Interviewer: What surface does this nanobody cover?

Designer: A patch of strands, loops and helices on an auxin-responsive protein from flowering plants. Everything said here about binding comes from computed structures, not measurements.

Interviewer: The target sequence is: MKPPVRTYTKVQKQGSVGRSIDVTGFRDYHELRSAIACMFGLQGKLEHPGSSDWKLVYVDYENDVLLVGDDPWEEFINCVRCIRILSPSEVQQMSENGMHVLNDCIQAA

The starting binder, our first baseline, is: QVQLQESGGGLVQAGGSLRLSCAASGSISRLNFMGWYRQAPGKQREFVAISFGTLERYAGSVKGRFTISRDNAKNTVYLQMNSLEPEDTAVYYCNVLKSGEQYWGQGTQVTVSA

In silico complex, binder last:
């Protein structure tokens, strides 16, 4: 049996100081979203992804970008390298600027 | 590497419909970001639609008329274009993001006649 390894995941938002979290310290996506919202002063904007223009994305160990919440929780916590908060304007610009919005997260991971 | 093959373009009368396809192959596991852009003669390439996981976004000029969808078993993204207008005439390009890199197809021509 291997002892658990605590890993810290960077959470980034444009224009803000990044934070680090241990994603394994949460039970599910709802707890994670609430914690991130609290850290960045975004209460109410991240907790219900289907009703908000704010999005959480993550970069995995293969540098692929995915939406937070689309995978089973257990798969996510084993794959995540960094999380990025995207504002509504960044989501709109994602297709125009592509990688630009996510470059810092990919590089920092 | 990712290879993209667009198809489904052609000539159609205004008010008509076309369905574009973009089949992706190569190193495509966990391919999640796929989209469509277009470029009319003398204009800059512009965003049309994007599929990113469960998120879909559309340019304002096509919202309500165009629908992006995907078939993950075939690694194919589609653009259903309804109520076509002459202003939709352009070369349509498929775009994907994989492993930190953007890949583009060679484009498929859509021409909408009055």
């Amino acid at each position: 049996m291997k002892p658990p390894v605590r890993t810290y995941t960077k959470v980034q938002k444009q224009g803000s100081v990044g934070r680090s979290i241990d994603v394994t310290g949460f039970r599910d996506y709802h707890e994670l979203r609430s914690a991130i919202a609290c850290m960045f002063g975004l209460q109410g904007k991240l907790e219900h992804p289907g009703s908000s223009d704010w999005k959480l994305v993550y970069v995995d160990y293969e540098n692929d970008v995915l939406l937070v919440g689309d995978d089973p929780w257990e798969e996510f916590i084993n794959c995540v390298r960094c999380i990025r908060i995207l504002s509504p304007s960044e989501v709109q610009q994602m297709s125009e600027n592509g990688m630009h919005v996510l470059n810092d997260c990919i590089q920092a991971a | 590497q990712v290879q993209l093959q667009e198809s489904g373009g052609g000539l159609v009368q205004a008010g008509g419909s076309l369905r574009l396809s973009c089949a992706a192959s190569g190193s495509i596991s966990r391919l999640n970001f796929m989209g469509w852009y277009r470029q009319a003669p003398g204009k800059q390439r512009e965003f049309v639609a994007i599929s990113f996981g469960t998120l879909e976004r559309y340019a304002g000029s096509v919202k309500g008329r165009f629908t992006i969808s995907r078939d993950n078993a075939k690694n194919t993204v589609y653009l259903q274009m309804n109520s076509l207008e002459p202003e939709d005439t352009a070369v349509y390009y498929c775009n994907v993001l994989k492993s930190g890199e953007q890949y583009w197809g060679q484009g498929t021509q859509v021409t909408v006649s009055a």

Numbering is sequential along each chain. The first round puts leucine in place of the binder's Gly53, valine in place of Thr54 and serine in place of Gly100. Gly53 grazes the target's Leu67 and Asp70, Thr54 hydrogen-bonds to Asp70, and Gly100 pairs backbones with Asn63. Favourable or unfavourable?

Designer: Strongly unfavourable, by prediction, with no reliable pose. Valine lacks threonine's hydroxyl, and either glycine may allow a necessary bend, but I can't separate the three.

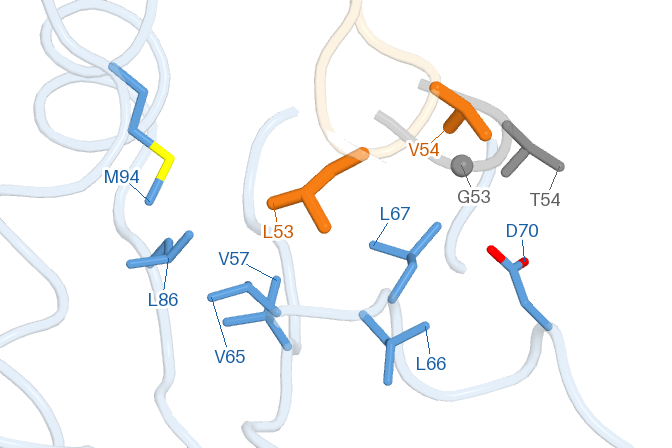
Leucine at 53 and valine at 54 near the target's Leu67 and Asp70, with old side chains gray, new ones orange and target residues blue. These views use one predicted model apiece and draw its polar contacts as dashes; the discussion ignores those that don't recur across predictions.

Interviewer: Is aspartate in place of Leu55, with lysine in place of Gly100, beneficial? Leu55 brushes the target's Lys55, Leu67, Val91 and Met94; Gly100 has that backbone bond.

Designer: No, the prediction is detrimental. Aspartate forms a salt bridge with the target's Lys55, and the new lysine reaches Asn63 and Ile106. But the binder's Phe52 loses several hydrophobic contacts, which may outweigh the gains.

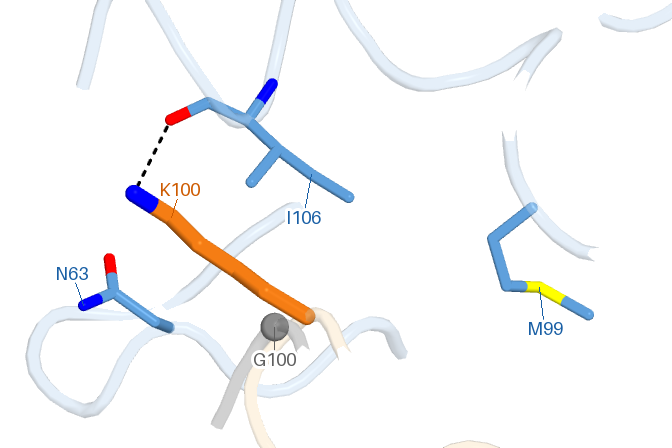
Lysine at 100 with the target's Asn63, Met99 and Ile106.

Interviewer: How does leucine in place of Phe52 fare, with isoleucine in place of Gly53? Phe52 rests against the target's Val57, Val65, Leu66, Leu67 and Met94, while Gly53 hardly makes contact.

Designer: Far worse in the model, which finds no convincing placement. Gly53 is replaced again, so CDR2 may have little room there.

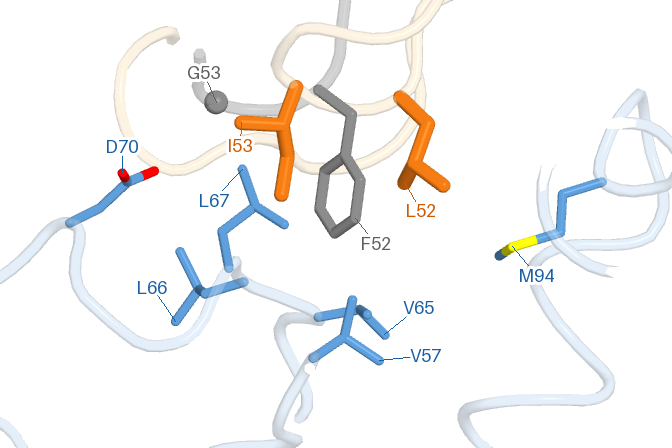
Leucine at 52 and isoleucine at 53 near the target's Val65, Leu67 and Met94.

Interviewer: Does valine in place of the lightly touching Leu55, plus tyrosine in place of Ser99, make a better binder? Ser99's backbone bonds to the target's Asp64.

Designer: No, a much poorer predicted binder. Valine meets the target's Lys55 and tyrosine keeps the backbone bond, so the contacts don't explain it.

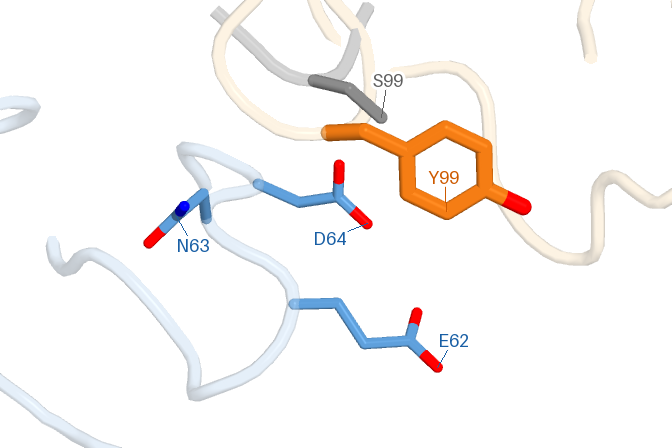
Tyrosine at 99 beside the target's Glu62, Asn63 and Asp64.

Interviewer: How about isoleucine in place of Leu55, proline in place of Ser99 and asparagine in place of Gly100? The latter two positions bond to the target's Asp64 and Asn63.

Designer: Very poor: modelled binding deteriorates, with no dependable pose. Proline has no backbone amide hydrogen and restricts the chain, which could disturb CDR3's bonding.

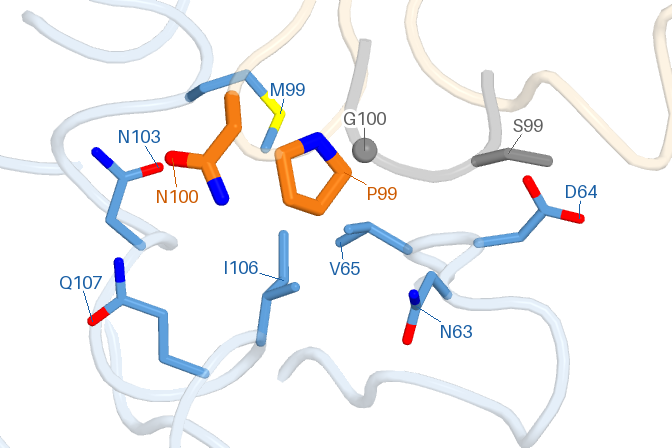
Proline at 99 and asparagine at 100, overlaid on the baseline pose near the target's Asn63 and Asp64.

Interviewer: Is leucine in place of Asn32 favourable, alongside tyrosine in place of Arg57? The originals touch the target's Leu66 and Val91, respectively.

Designer: It's predicted to be highly unfavourable. Tyrosine keeps Val91, and leucine adds the target's Val57 and Val65. However, the binder's Phe52 loses Val65 and Leu66, so the two may compete for one patch.

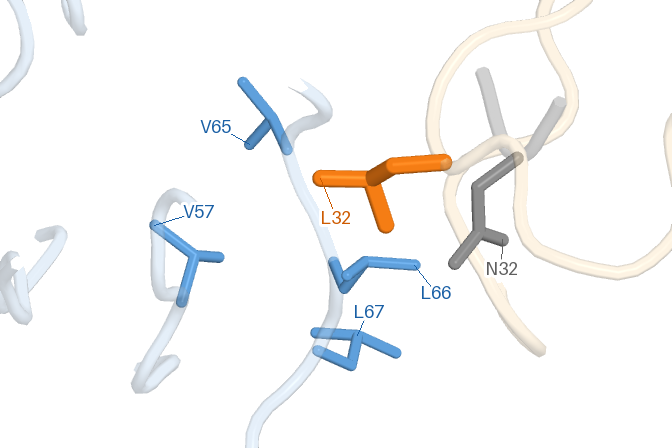
Leucine at 32 with the target's Val57, Val65 and Leu66.

Interviewer: Is there any benefit from tyrosine in place of Phe33, which lies against the target's Met94, and leucine in place of Arg57, against Val91?

Designer: No, the computed effect is inconsequential. Tyrosine adds a bond to Met94's backbone and touches Gly98; leucine keeps Val91. The hydroxyl may only trade a bond to water for one to protein.

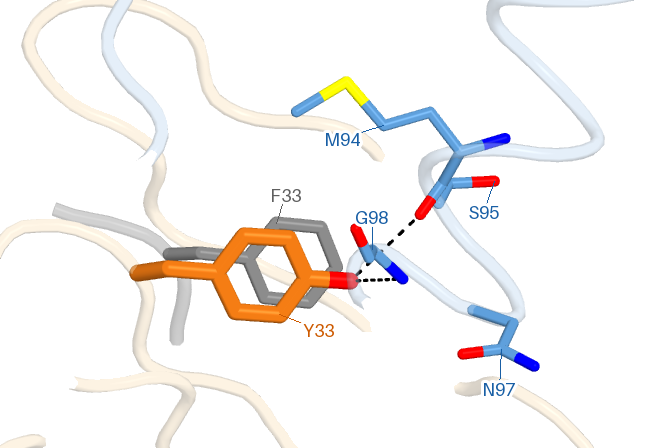
Tyrosine at 33 near the target's Met94 and Gly98.

Interviewer: Take alanine in place of Gly53, tryptophan in place of Arg57 and leucine in place of Ser99. The originals sit by the target's Asp70, Val91 and Asp64, respectively. How does that fare?

Designer: Far worse in the prediction, without a trustworthy pose. Changes at 53 and 99 have both accompanied earlier losses, so either is suspect, as is the bulky tryptophan.

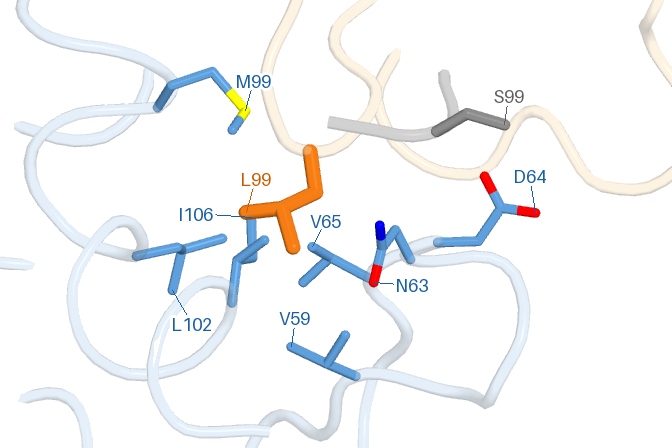
Leucine at 99, overlaid on the baseline pose near the target's Asn63, Asp64 and Val65.

Interviewer: Is the binder better with histidine in place of Asn32 and proline in place of Arg57, the neighbours of the target's Leu66 and Val91?

Designer: No, it's modelled on par with the baseline. Histidine keeps Leu66, and proline touches the target's Ser95 instead of Val91. Arginine's charge seems dispensable.

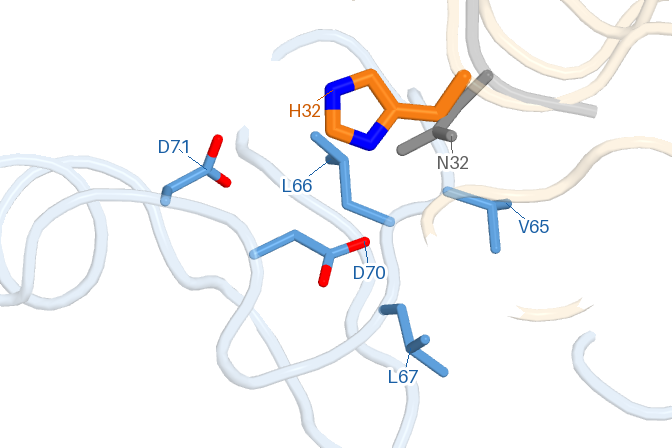
Histidine at 32 near the target's Val65, Leu66 and Leu67.

Interviewer: How does tyrosine in place of Phe33 look with phenylalanine in place of Lys98? Phe33 touches the target's Met94, and Lys98 forms a salt bridge with Asp64.

Designer: Unremarkable, with predicted binding about unchanged. Tyrosine bonds to the backbone of the target's Met94 and Ser95, while the salt bridge and the binder's Tyr37 bond to Ser95 disappear. Gains and losses may cancel.

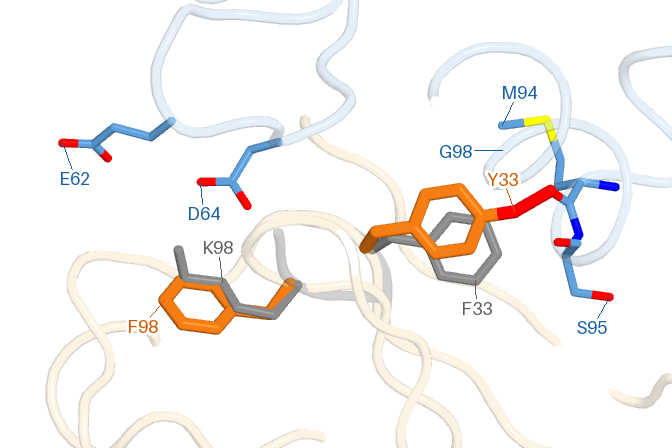
Tyrosine at 33 and phenylalanine at 98 with the target's Asp64, Met94 and Ser95.

Interviewer: Consider tyrosine in place of Arg30, which leans on the target's Leu66, and threonine in place of Ser99, bonded to Asp64. Favourable?

Designer: Very unfavourable in the model, and no pose is convincing. Arginine may suit the acidic surroundings, or even threonine may be too bulky at 99.

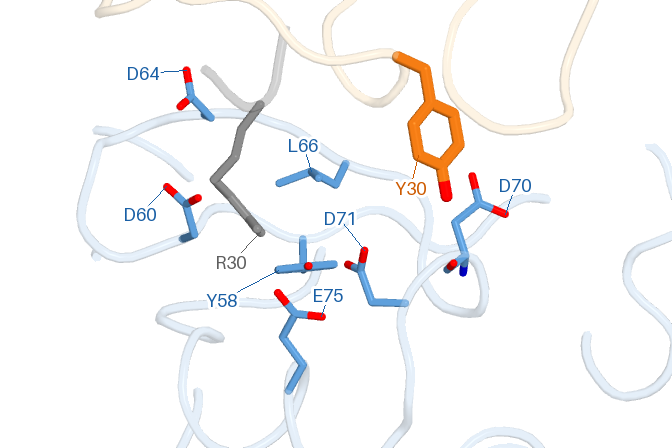
Tyrosine at 30, overlaid on the baseline pose near the target's Asp60, Leu66 and Asp71.

Interviewer: Would leucine in place of Phe33, against the target's Met94, help alongside glutamate in place of the lightly touching Leu55?

Designer: No, it's expected to be detrimental. Leucine adds the target's Val65 and glutamate pairs with its Lys55, but the binder's Tyr37 loses its bond. Again, an acid at 55 may not repay the cost of shedding water.

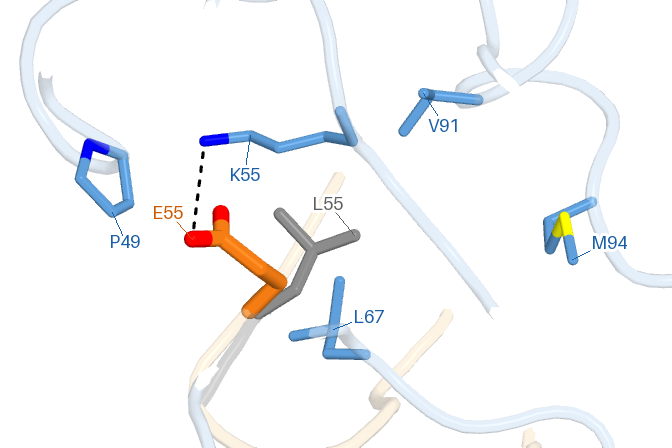
Glutamate at 55 with the target's Lys55 and Leu67.

Interviewer: How does serine in place of Thr54 fare, with glutamate in place of Gln102? Thr54 bonds to the target's Asp70; Gln102 skims Asn97, Gly98 and Met99.

Designer: It fares better in the prediction and becomes the baseline. Serine keeps both backbone and side-chain bonds to Asp70, and glutamate settles against Met99. A smaller hydroxyl residue may fit more easily, though either change could be responsible.

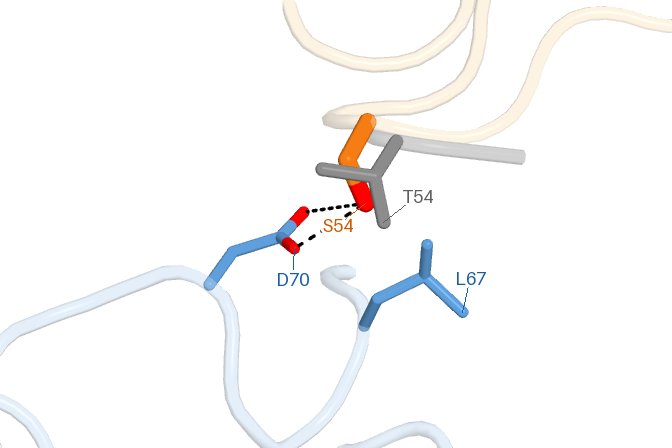
Serine at 54 with the target's Leu67 and Asp70.

Interviewer: Now valine in place of Phe33, isoleucine in place of Phe52 and leucine in place of Arg57. Both rings touch the target's Met94, and Phe52 also covers Val57 and Val65 through Leu67. Arg57 touches Val91 and now bonds to Gln92 and Ser95. A better binder?

Designer: Yes, a better predicted binder, and all three carry forward. Valine meets the target's Val65, Met99 and Leu102; isoleucine, Met94 and Leu102; leucine, Val91 and Met94. Removing both rings may let the target's helical surface nestle closer.

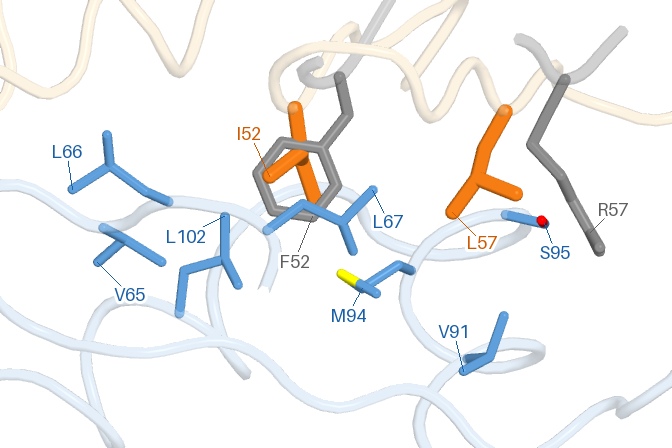
Isoleucine at 52 and leucine at 57 with the target's Val91, Met94 and Leu102.

Interviewer: How do valine in place of Tyr58 and threonine in place of Leu97 look? Tyr58 grazes the target's Ser95; Leu97 sits against Met99, Leu102 and Ile106.

Designer: Poor: modelled binding deteriorates. Valine still grazes Ser95, but threonine leaves the hydrophobic cluster and only brushes Asp64. It is probably too short and polar.

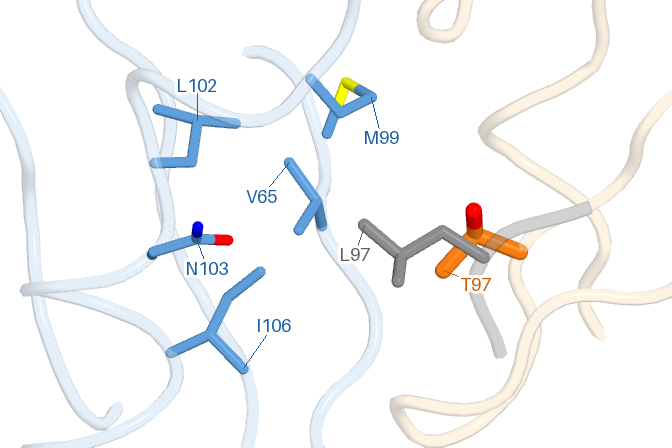
Threonine at 97 near the target's Met99, Leu102 and Ile106.

Interviewer: Is it favourable to put lysine in place of Arg30, glutamine in place of Leu57 and glycine in place of Leu97? Arg30 now pairs with the target's Asp71, Leu57 touches Val91 and Met94, and Leu97 fills that cluster.

Designer: Strongly unfavourable, as computed. Lysine touches Leu66 without the salt bridge, and glutamine and glycine scarcely reach the target. The binder's Tyr37, Ile50 and Asn95 lose contacts too, suggesting the hydrophobic centre loosens.

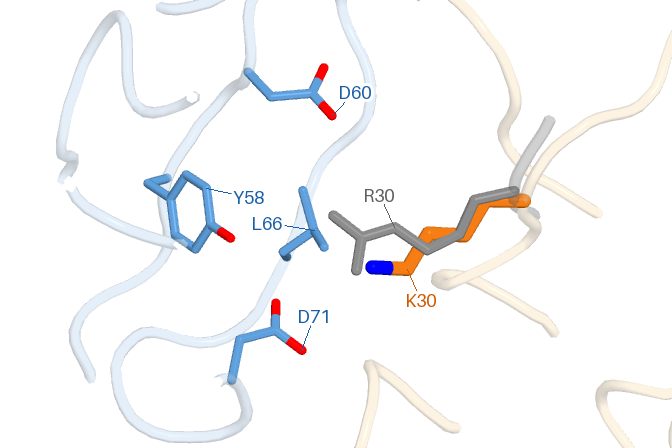
Lysine at 30 near the target's Asp60, Leu66 and Asp71.

Interviewer: Is tyrosine in place of Arg30 beneficial with leucine in place of Ser99? The originals hold the target's Asp71 and Asp64.

Designer: No, the prediction is severely detrimental. Both links vanish, along with the binder's Gly100 bond to Asn63. CDR3 probably loses its alignment with the target's strand.

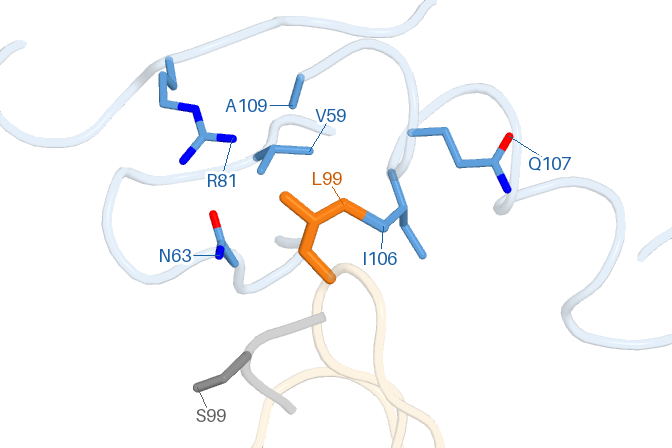
Leucine at 99 near the target's Asn63 and Ile106, with the baseline binder overlaid on the new pose.

Interviewer: How does methionine in place of Ile50 fare, with leucine in place of Glu56? Ile50 touches the target's Met99; Glu56 has no lasting contact.

Designer: Better in the model, so both stay. Methionine spans the target's Met94, Gly98 and Met99, though the binder's Leu57 loses Val91. Flexible methionine may fill the space better, but an indirect effect of Leu56, still without steady contact, remains possible.

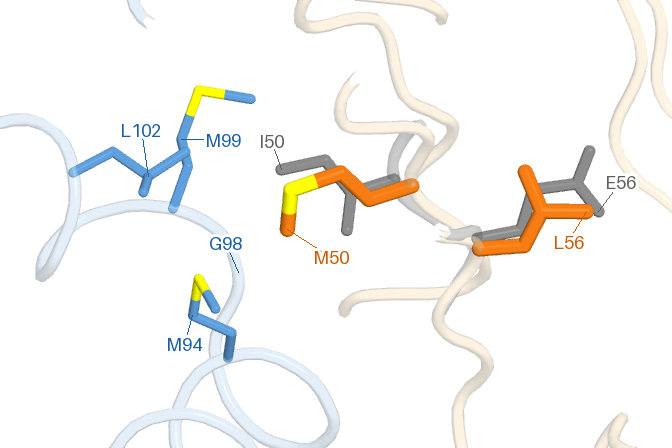
Methionine at 50 and leucine at 56 near the target's Met94, Gly98 and Met99.

Interviewer: Which design is best overall?

Designer: That one, predicted to be far better than the start, with a confidently modelled interface: QVQLQESGGGLVQAGGSLRLSCAASGSISRLNVMGWYRQAPGKQREFVAMSIGSLLLYAGSVKGRFTISRDNAKNTVYLQMNSLEPEDTAVYYCNVLKSGEEYWGQGTQVTVSA

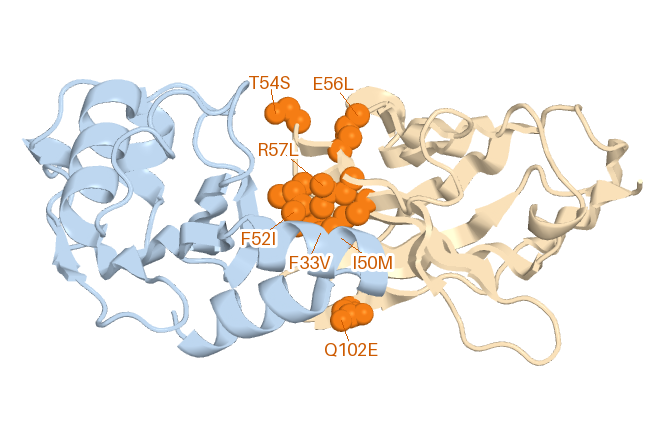
The final complex, with the target pale blue, the binder pale orange and changed side chains as orange spheres.

Interviewer: What does this target want from a binder?

Designer: The predictions favor a nonpolar, largely aliphatic centre: the binder's Val33, Met50, Ile52, Leu57 and Leu97 covering the target's Val65, Met94, Met99, Leu102 and Ile106, with framework Tyr37 and Phe47 alongside.

Around it, they favor the binder's Arg30 near the target's Asp60 and Asp71, a small hydroxyl at 54 for Asp70, and Ser99 and Gly100 bonding to Asp64 and Asn63. The binder's Glu102 reaches the target's Met99 and Asn103, while its Lys98 salt bridges seem less essential.

They argue against enlarging the binder's Gly53, Ser99 or Gly100, replacing Arg30, putting acids at 55, or shortening Leu97. Every change comes with others, so each of these preferences is an inference.